Engineer: A tryptophan on a helix stands out in this site on a peptidase S24/S26A/S26B/S26C domain-containing protein from Actinomycetes.

The target sequence is: MARRRLIRVEVSGESMLPALRPGDWLLVLAGGRVAPGDIVVAGHPREPGRLIVKRAAHRSGDGWWLESDNQRAAGRQDSWDFDAVPDRLVRGRVVARYRPLARAGLLRRG

The starting nanobody is: QVQLVESGGGLVQAGGSLRLSCAASGFTFSIYQTHWYRQAPGKEREWVAAIFRGGGRTHYADSVKGRFTISRDNAKNTVYLQMNSLKPEDTAVYYCNVRIILSPYEREDYWGQGTQVTVSS

In silico complex, binder last:
């Protein structure tokens, strides 16, 4: 059973526009349940040390089908490219953006 | 105004086939992935199949793999679900779904009214 903890992550790239912009700082809850519509941080399935931020669309096998919100972003990859991401690579769900202040707030399931 | 209209449902015997259609209007259909969901009486709505915005790439729930085929015709703004080897447990209302991102804080799921599929044994 994973322990709950809070992790801070900075967004890079544009794959989660309009919801998340490059330079946004996110508060991530590790160890909690993930539901469809949540934004999650995960290790990239082909490069697990590389973190990705995607929206959890639905369960697929013992993991999640993850999708970029912005399908037009240059260089974006999601489950349409690398298939479902196993649960062990999912680091946690994004609960809030806390920086910049102008866009700070809780992030809801989509 | 975004609109999705499902059709093609009906009553069919087990082992039979049906082809569902979902006609889309009011948005740029060709830039969004499209999903089929279904909901049986007394159960949660469950995901069935998805197709990439350009077509060609598809993804299916384990319960329907090998029996169902999703396709799309972007010129006709339509997504299809070909359902073969139907079983009584496929009985459900089938919905098409598109998820449109409107703003940093706003995502809209659009659903059709659904089309009933009933598979008798």
């Amino acid at each position: 059973m994973a322990r709950r903890r809070l992790i801070r992550v900075e967004v890079s790239g544009e794959s989660m526009l309009p919801a998340l912009r490059p330079g946004d700082w996110l508060l991530v809850l590790a160890g909690g349940r993930v539901a469809p519509g949540d934004i999650v941080v995960a290790g990239h399935p082909r490069e697990p040390g590389r973190l990705i931020v995607k929206r959890a669309a639905h369960r697929s096998g013992d993991g999640w089908w993850l999708e970029s919100d912005n399908q037009r972003a240059a260089g974006r990859q999601d489950s349409w490219d690398f298939d479902a991401v196993p649960d062990r690579l999912v680091r946690g769900r994004v609960v809030a953006r806390y920086r910049p202040l102008a866009r700070a707030g809780l992030l809801r399931r989509g | 105004q975004v609109q999705l209209v499902e059709s093609g449902g009906g009553l069919v015997q087990a082992g039979g086939s049906l082809r569902l259609s979902c006609a889309a209007s009011g948005f740029t259909f060709s830039i969004y992935q499209t999903h089929w969901y279904r909901q049986a009486p007394g159960k949660e709505r469950e995901w069935v199949a998805a197709i990439f915005r350009g077509g060609g790439r598809t993804h299916y729930a384990d319960s329907v793999k090998g029996r169902f085929t999703i396709s799309r015709d972007n010129a006709k703004n339509t997504v299809y679900l070909q359902m073969n080897s139907l079983k009584p447990e496929d009985t459900a209302v089938y919905y098409c779904n598109v998820r449109i991102i409107l703003s940093p804080y706003e995502r809209e799921d659009y659903w059709g009214q659904g089309t009933q599929v009933t598979v008798s044994s």

How do they meet?

Analyst: Numbering each chain sequentially, that tryptophan is target W80, surrounded by binder Q33 in CDR1 and A50, F52 and R57 in CDR2. CDR3 reaches target D69. All structures and effects on binding here come from calculation, with no laboratory measurement behind them.

Engineer: Take F29L+F52W+P104F. Binder F29 has no lasting contact, F52 rests on target W80, and P104 in CDR3 grazes target P18. What happens?

Analyst: The variant is predicted to be helpful and becomes the reference, the design that later replacements build on. F104 lies against target L20, V94, A96, R97 and L107, a largely hydrophobic patch that plausibly suits a phenyl ring. W52 keeps target W80 and hydrogen-bonds to Q71, while L29 stays uninvolved. Their contributions cannot be separated here.

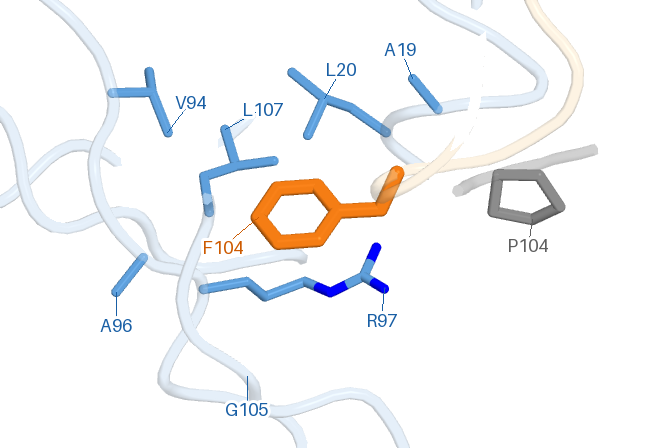
P104F is shown with the old side chain gray, the new one orange, and target residues including L20, V94 and L107 blue. Throughout, dashed lines are the polar contacts of just the one model drawn; some don't hold up in repeat predictions, and the text doesn't count them.

Engineer: What about R53T+Y105K+R107L? Binder R53 and Y105 hydrogen-bond to the target backbone at Q71 and A104, respectively, and R107 touches target G37 near R55.

Analyst: The calculation disfavors it, so the reference stays. No reliable binding arrangement emerges, leaving no contacts to explain why.

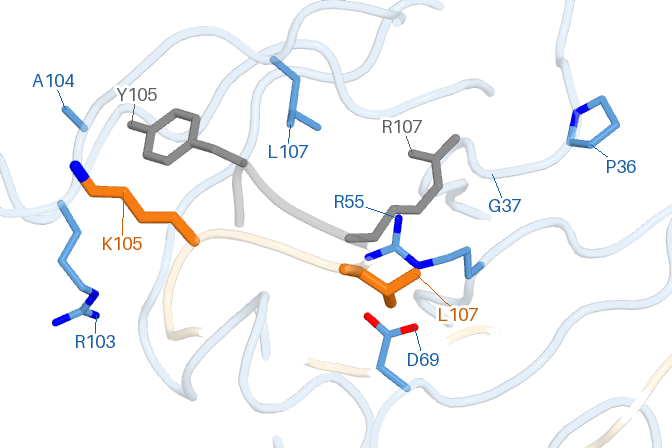
R107L and Y105K are laid onto the earlier pose, beside target G37, R55 and A104.

Engineer: And W52F+R53E+L102W? Binder W52 and R53 both hydrogen-bond to target Q71, while L102 brushes target P18.

Analyst: That is predicted to be very harmful, and the binder cannot be placed with confidence. Phenylalanine lacks tryptophan's hydrogen-bond donor, but the charge reversal or the added bulk could equally be responsible.

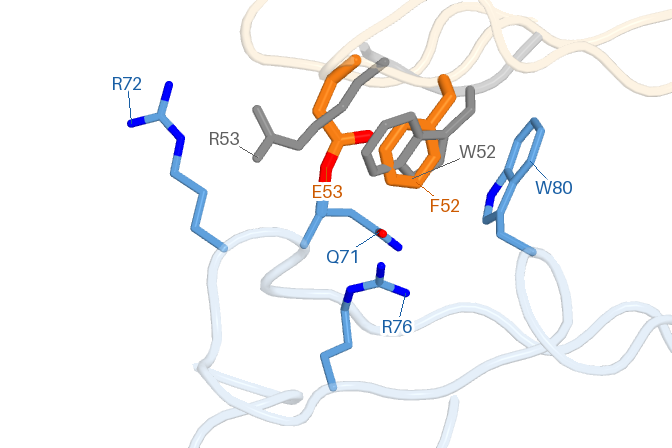
W52F and R53E appear with target Q71, R72, R76 and W80.

Engineer: F104Y adds a hydroxyl to the ring lying on the target patch around L20 and V94. How does it fare?

Analyst: It is disfavored. The binder shifts, Y104 meets target L17 instead, and binder R57 loses its salt bridge to target D81. The patch probably offers a buried hydroxyl too little to compensate for leaving water.

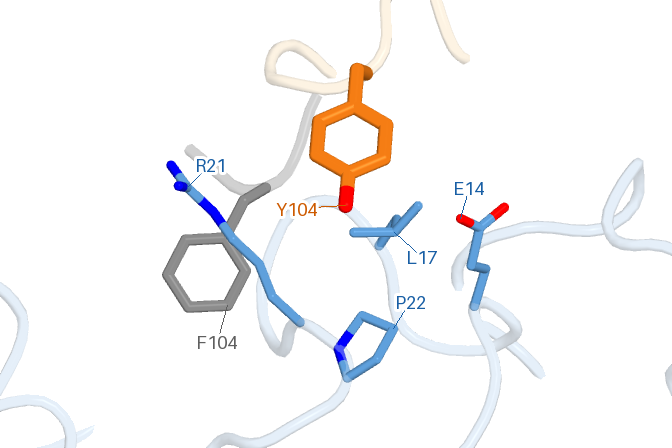
F104Y is shown near target L17 and R21, with the old binder laid onto the new pose.

Engineer: Consider R57T+I101Y+F104M. Binder R57 pairs with target D81, I101 contacts target P18, R55 and D69, and F104 covers the hydrophobic patch.

Analyst: The calculation strongly disfavors this variant and finds no dependable pose. Three contact points change together, so none can be singled out.

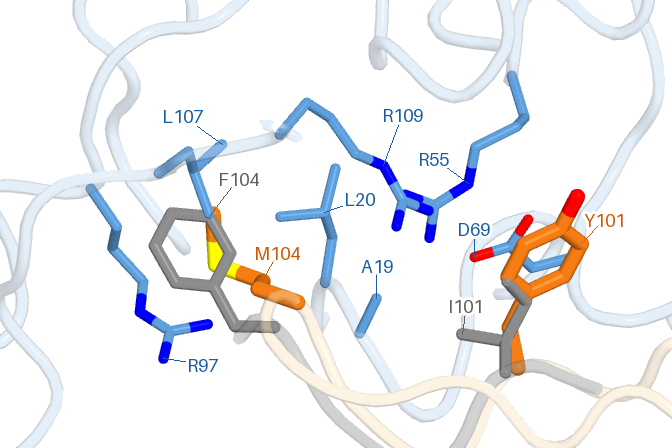
F104M and I101Y appear with target L20, R55, D69 and L107.

Engineer: What does I51G do? This CDR2 isoleucine only skims target W80.

Analyst: It is predicted to be very harmful, with no trustworthy placement. The marginal contact does not explain that. Isoleucine here usually packs into the nanobody's own core, so glycine may undermine the support for CDR2.

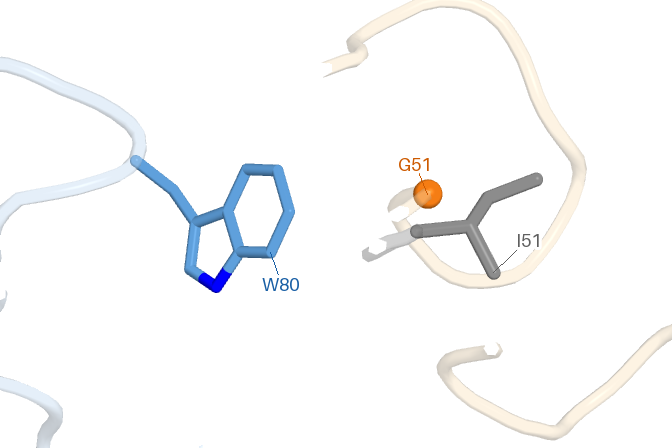
I51G is shown beside target W80.

Engineer: How about I101T+Y105F in CDR3? I101 sits against target P18, R55 and D69, and Y105 touches target G105 and hydrogen-bonds to the A104 backbone.

Analyst: The pair is favored and joins the reference. T101 hydrogen-bonds to target D69 and contacts P18 and A19. F105 keeps target G105 without the backbone bond. A small hydroxyl-bearing side chain likely suits the aspartate better than isoleucine does, though neither replacement is isolated.

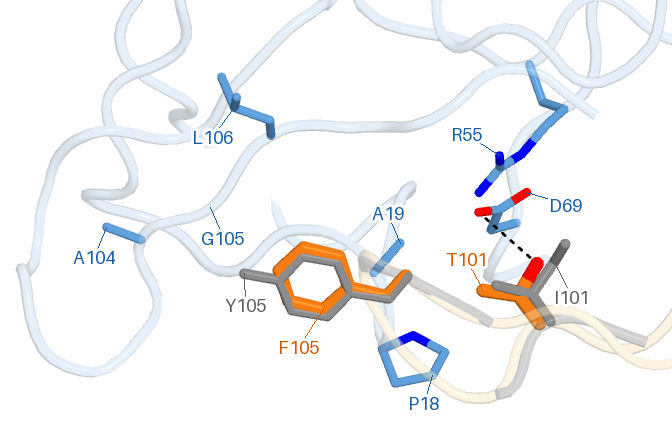
I101T and Y105F appear with target P18, A19, D69 and G105.

Engineer: F104P restores the starting proline, where the ring now contacts target A19, L20, V94, A96, R97 and L107. The result?

Analyst: It is strongly disfavored. P104 merely grazes target L17 and P18, and CDR2 loses its hydrogen bond to target Q71 and salt bridge to D81. This single replacement isolates the value of F104 and suggests that it steadies the wider interface.

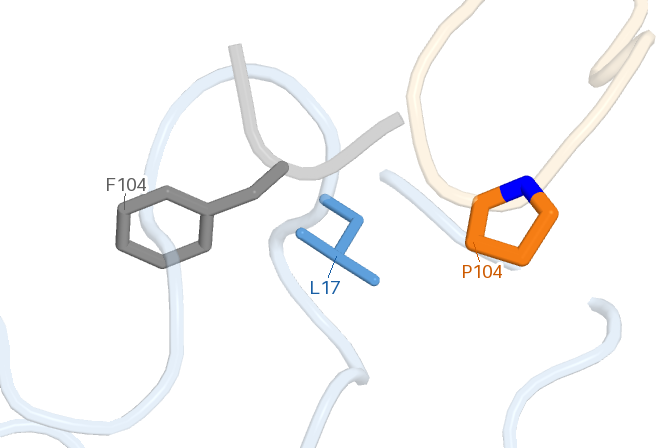
F104P is shown near target L17, with the old binder laid onto the new pose.

Engineer: And Q33N+S103N? Binder Q33 leans on target Q71 and W80, while S103 brushes target P18 and A19.

Analyst: The pair is predicted to be harmless but brings no gain, so the reference stands. Both asparagines keep the old contacts, as might be expected of modest polar exchanges.

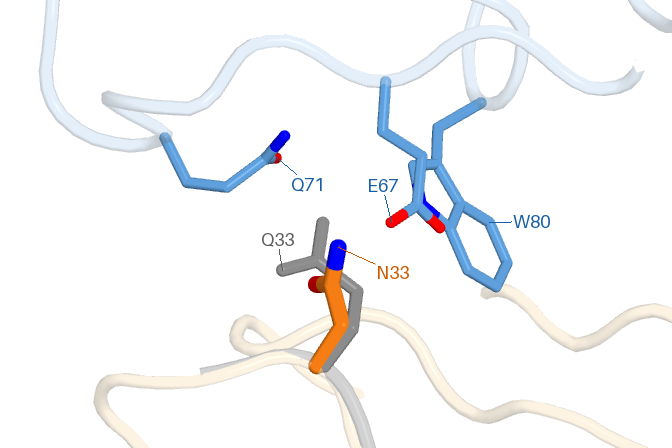
Q33N appears with target E67, Q71 and W80.

Engineer: A50G removes a CDR2 methyl group that rests on target W80. What follows?

Analyst: The calculation favors it, and it is carried forward. G50 hardly reaches W80, but binder H35 gains a hydrogen bond to target E67. Removing the methyl may give neighboring side chains room to settle.

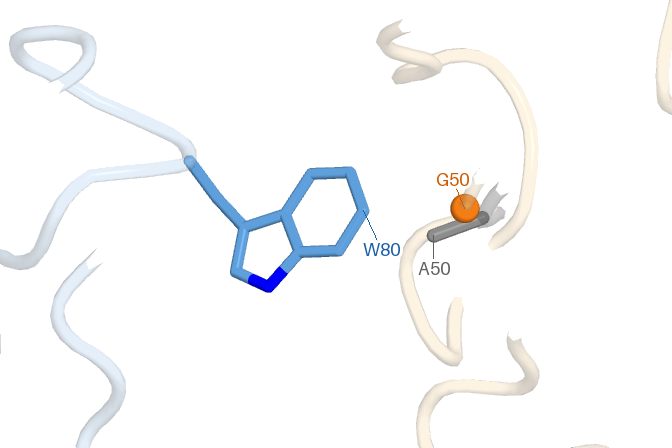
A50G is shown beside target W80.

Engineer: What about R99K? This CDR3 arginine makes only glancing contact with target A57.

Analyst: It is predicted to be helpful and enters the reference. K99 keeps the positive charge and has no persistent target partner, so the contacts leave the gain unexplained.

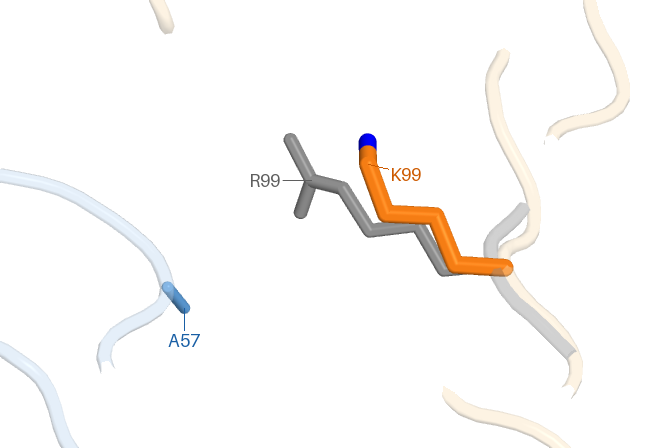
R99K is shown near target A57.

Engineer: Take L102K+S103Y. Both binder residues lightly touch target P18, and S103 also brushes target A19.

Analyst: This variant is strongly disfavored. Neither new side chain holds a contact, and the hydrogen bonds from binder T101 to target D69 and binder W52 to target Q71 disappear. Added charge or bulk may distort this stretch of CDR3.

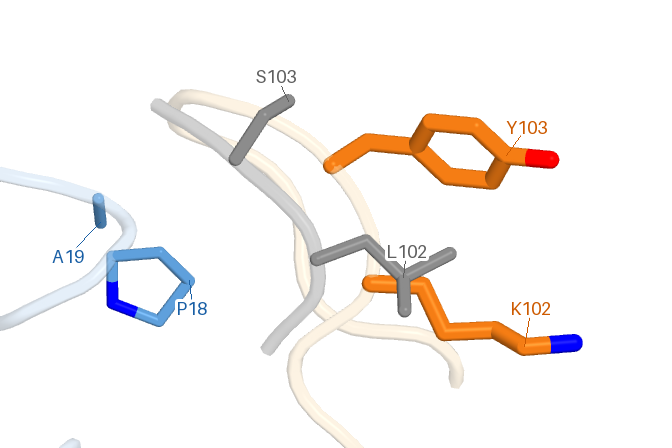
S103Y and L102K appear with target P18 and A19.

Engineer: How does Q33N+R53S+S103N do? Binder Q33 contacts target Q71 and W80, R53 rests on that same glutamine, and S103 skims target P18 and A19.

Analyst: It is favored, and all three replacements are kept. N33 adds a hydrogen bond to target E67, while S53 and N103 retain the old contacts. Removing a positive charge near target R76 may help. However, the neutral result for Q33N+S103N comes from a reference without G50 and K99, so R53S cannot take sole credit.

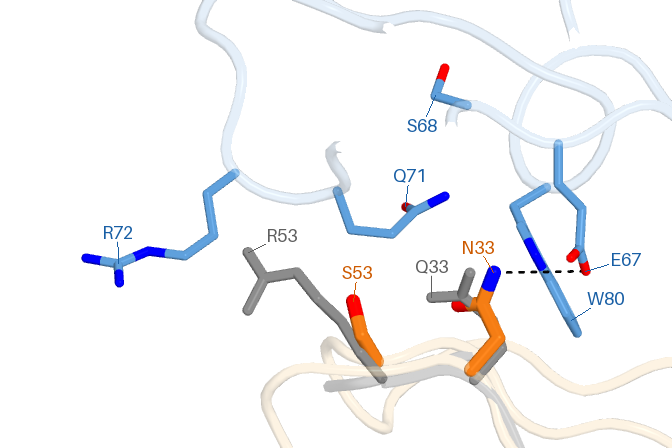
Q33N and R53S appear with target E67, Q71, R72 and W80.

Engineer: And L102F+F104K? Binder L102 grazes target P18, and F104 sits on the patch around target L20 and V94.

Analyst: That is predicted to be very harmful. F102 still only grazes P18, while K104 leaves the patch and lies near the like charge of target R21. Lost hydrophobic packing is the likelier cause, consistent with the other replacements of F104.

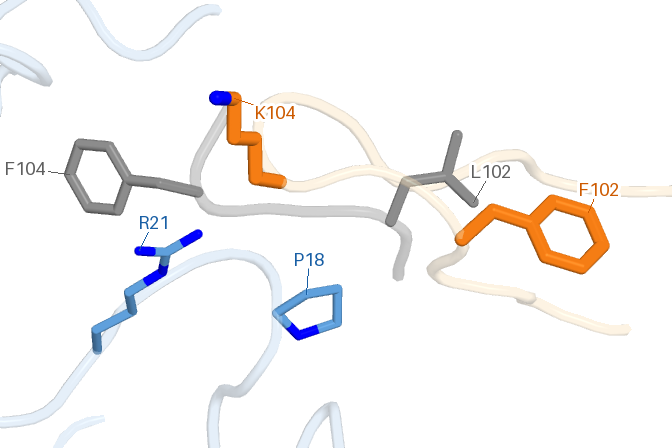
F104K and L102F are shown near target P18 and R21, with the old binder laid onto the new pose.

Engineer: What of N33Y? The asparagine hydrogen-bonds to target E67 and touches Q71 and W80.

Analyst: The calculation disfavors it. Y33 makes hydrogen bonds to target Q71, R76 and D78, but only packs against E67. Meanwhile, binder H35 loses target W80, and W52 and S53 lose interactions with target Q71. The large ring seems to gain its contacts at its neighbors' expense.

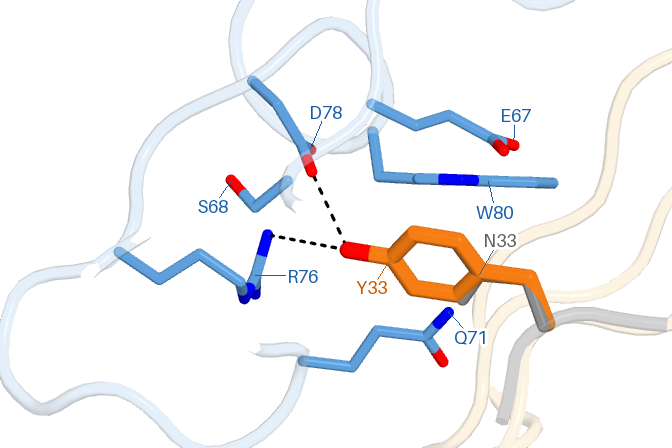
N33Y appears with target E67, Q71, R76, D78 and W80.

Engineer: Consider N33Q+F104P. Binder N33 bonds to target E67, and F104 occupies the hydrophobic patch.

Analyst: It is strongly disfavored. The binder repositions, Q33 hydrogen-bonds to target W80, and P104 scarcely reaches target L17 and P18. Given the result for F104P alone, losing the ring probably accounts for much of this.

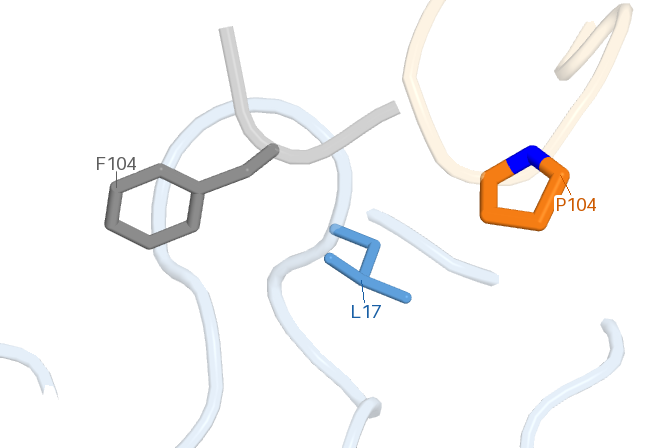
F104P appears beside target L17, with the old binder laid onto the new pose.

Engineer: How about I51P+R57Y+F105V? Binder I51 skims target W80, R57 bonds to the W80 backbone and pairs with target D81, and F105 covers target G105.

Analyst: The variant is predicted to be very harmful. In an altered pose, P51 meets target W65, Y57 touches W80 without either polar link, and V105 only brushes target L106 and L107. The missing salt bridge, a proline-strained CDR2 and the lost ring could each contribute.

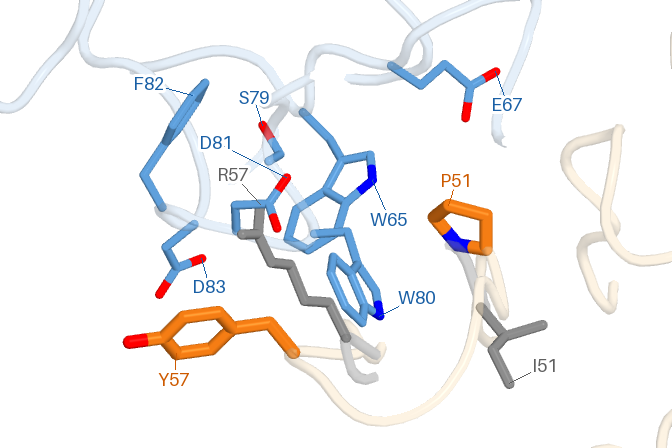
R57Y and I51P are shown near target W65, W80 and D81, with the old binder laid onto the new pose.

Engineer: And W52Y+H59I+F105Y? Binder W52 bonds to target Q71 and lies against R76 and W80, H59 contacts target W65 and W80, and F105 rests on target G105.

Analyst: The calculation strongly disfavors it. Packing partners are unchanged, but Y52 hydrogen-bonds to target R76 instead of Q71. That switch may matter, though the contacts hardly explain so large a loss.

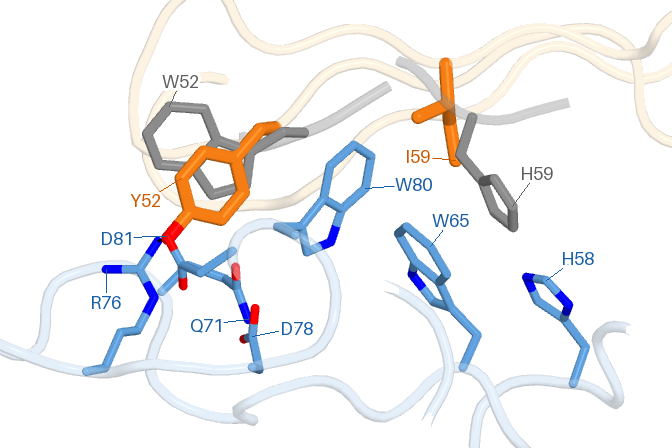
W52Y and H59I appear with target W65, Q71, R76 and W80.

Engineer: Which design comes out best overall?

Analyst: The reference carrying F29L+Q33N+A50G+F52W+R53S+R99K+I101T+S103N+P104F+Y105F. It is strongly favored over the start, and its interface is predicted with confidence.

Its sequence is: QVQLVESGGGLVQAGGSLRLSCAASGFTLSIYNTHWYRQAPGKEREWVAGIWSGGGRTHYADSVKGRFTISRDNAKNTVYLQMNSLKPEDTAVYYCNVKITLNFFEREDYWGQGTQVTVSS

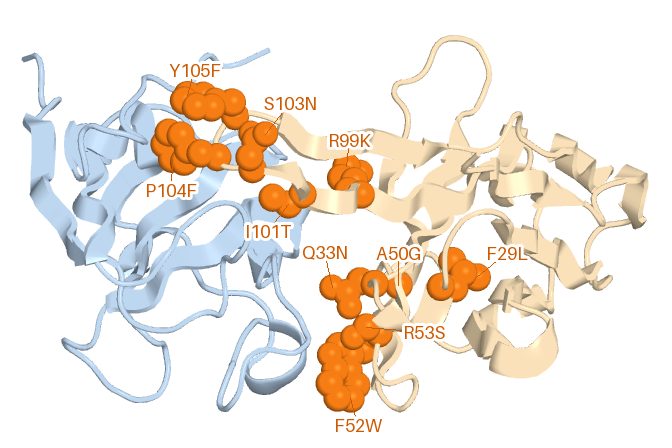
The final complex shows the target in pale blue and the binder in pale orange, with side chains that differ from the start as orange spheres.

Engineer: So what does this target want from a binder?

Analyst: Most clearly, the predictions favor phenylalanine at binder position 104, against target L20, V94, A96, R97 and L107. Around target W80, they favor a tiny residue at binder position 50 within a group that combines packing with polar links: N33 and H35 to target E67, W52 to target Q71, and R57 to target D81, with H59 against target W65. The favored CDR3 also offers T101 to target D69 and F105 to target G105. Support for positions 52, 57, 59, 101 and 105 comes only from combined replacements.

The predictions argue against proline or tyrosine at binder position 104, tyrosine at 33, glycine at 51, and lysine at 102 together with tyrosine at 103. Across these variants, they favor keeping both the hydrophobic patch and the W80 region engaged, and an extra hydrogen bond need not help if it displaces neighboring contacts.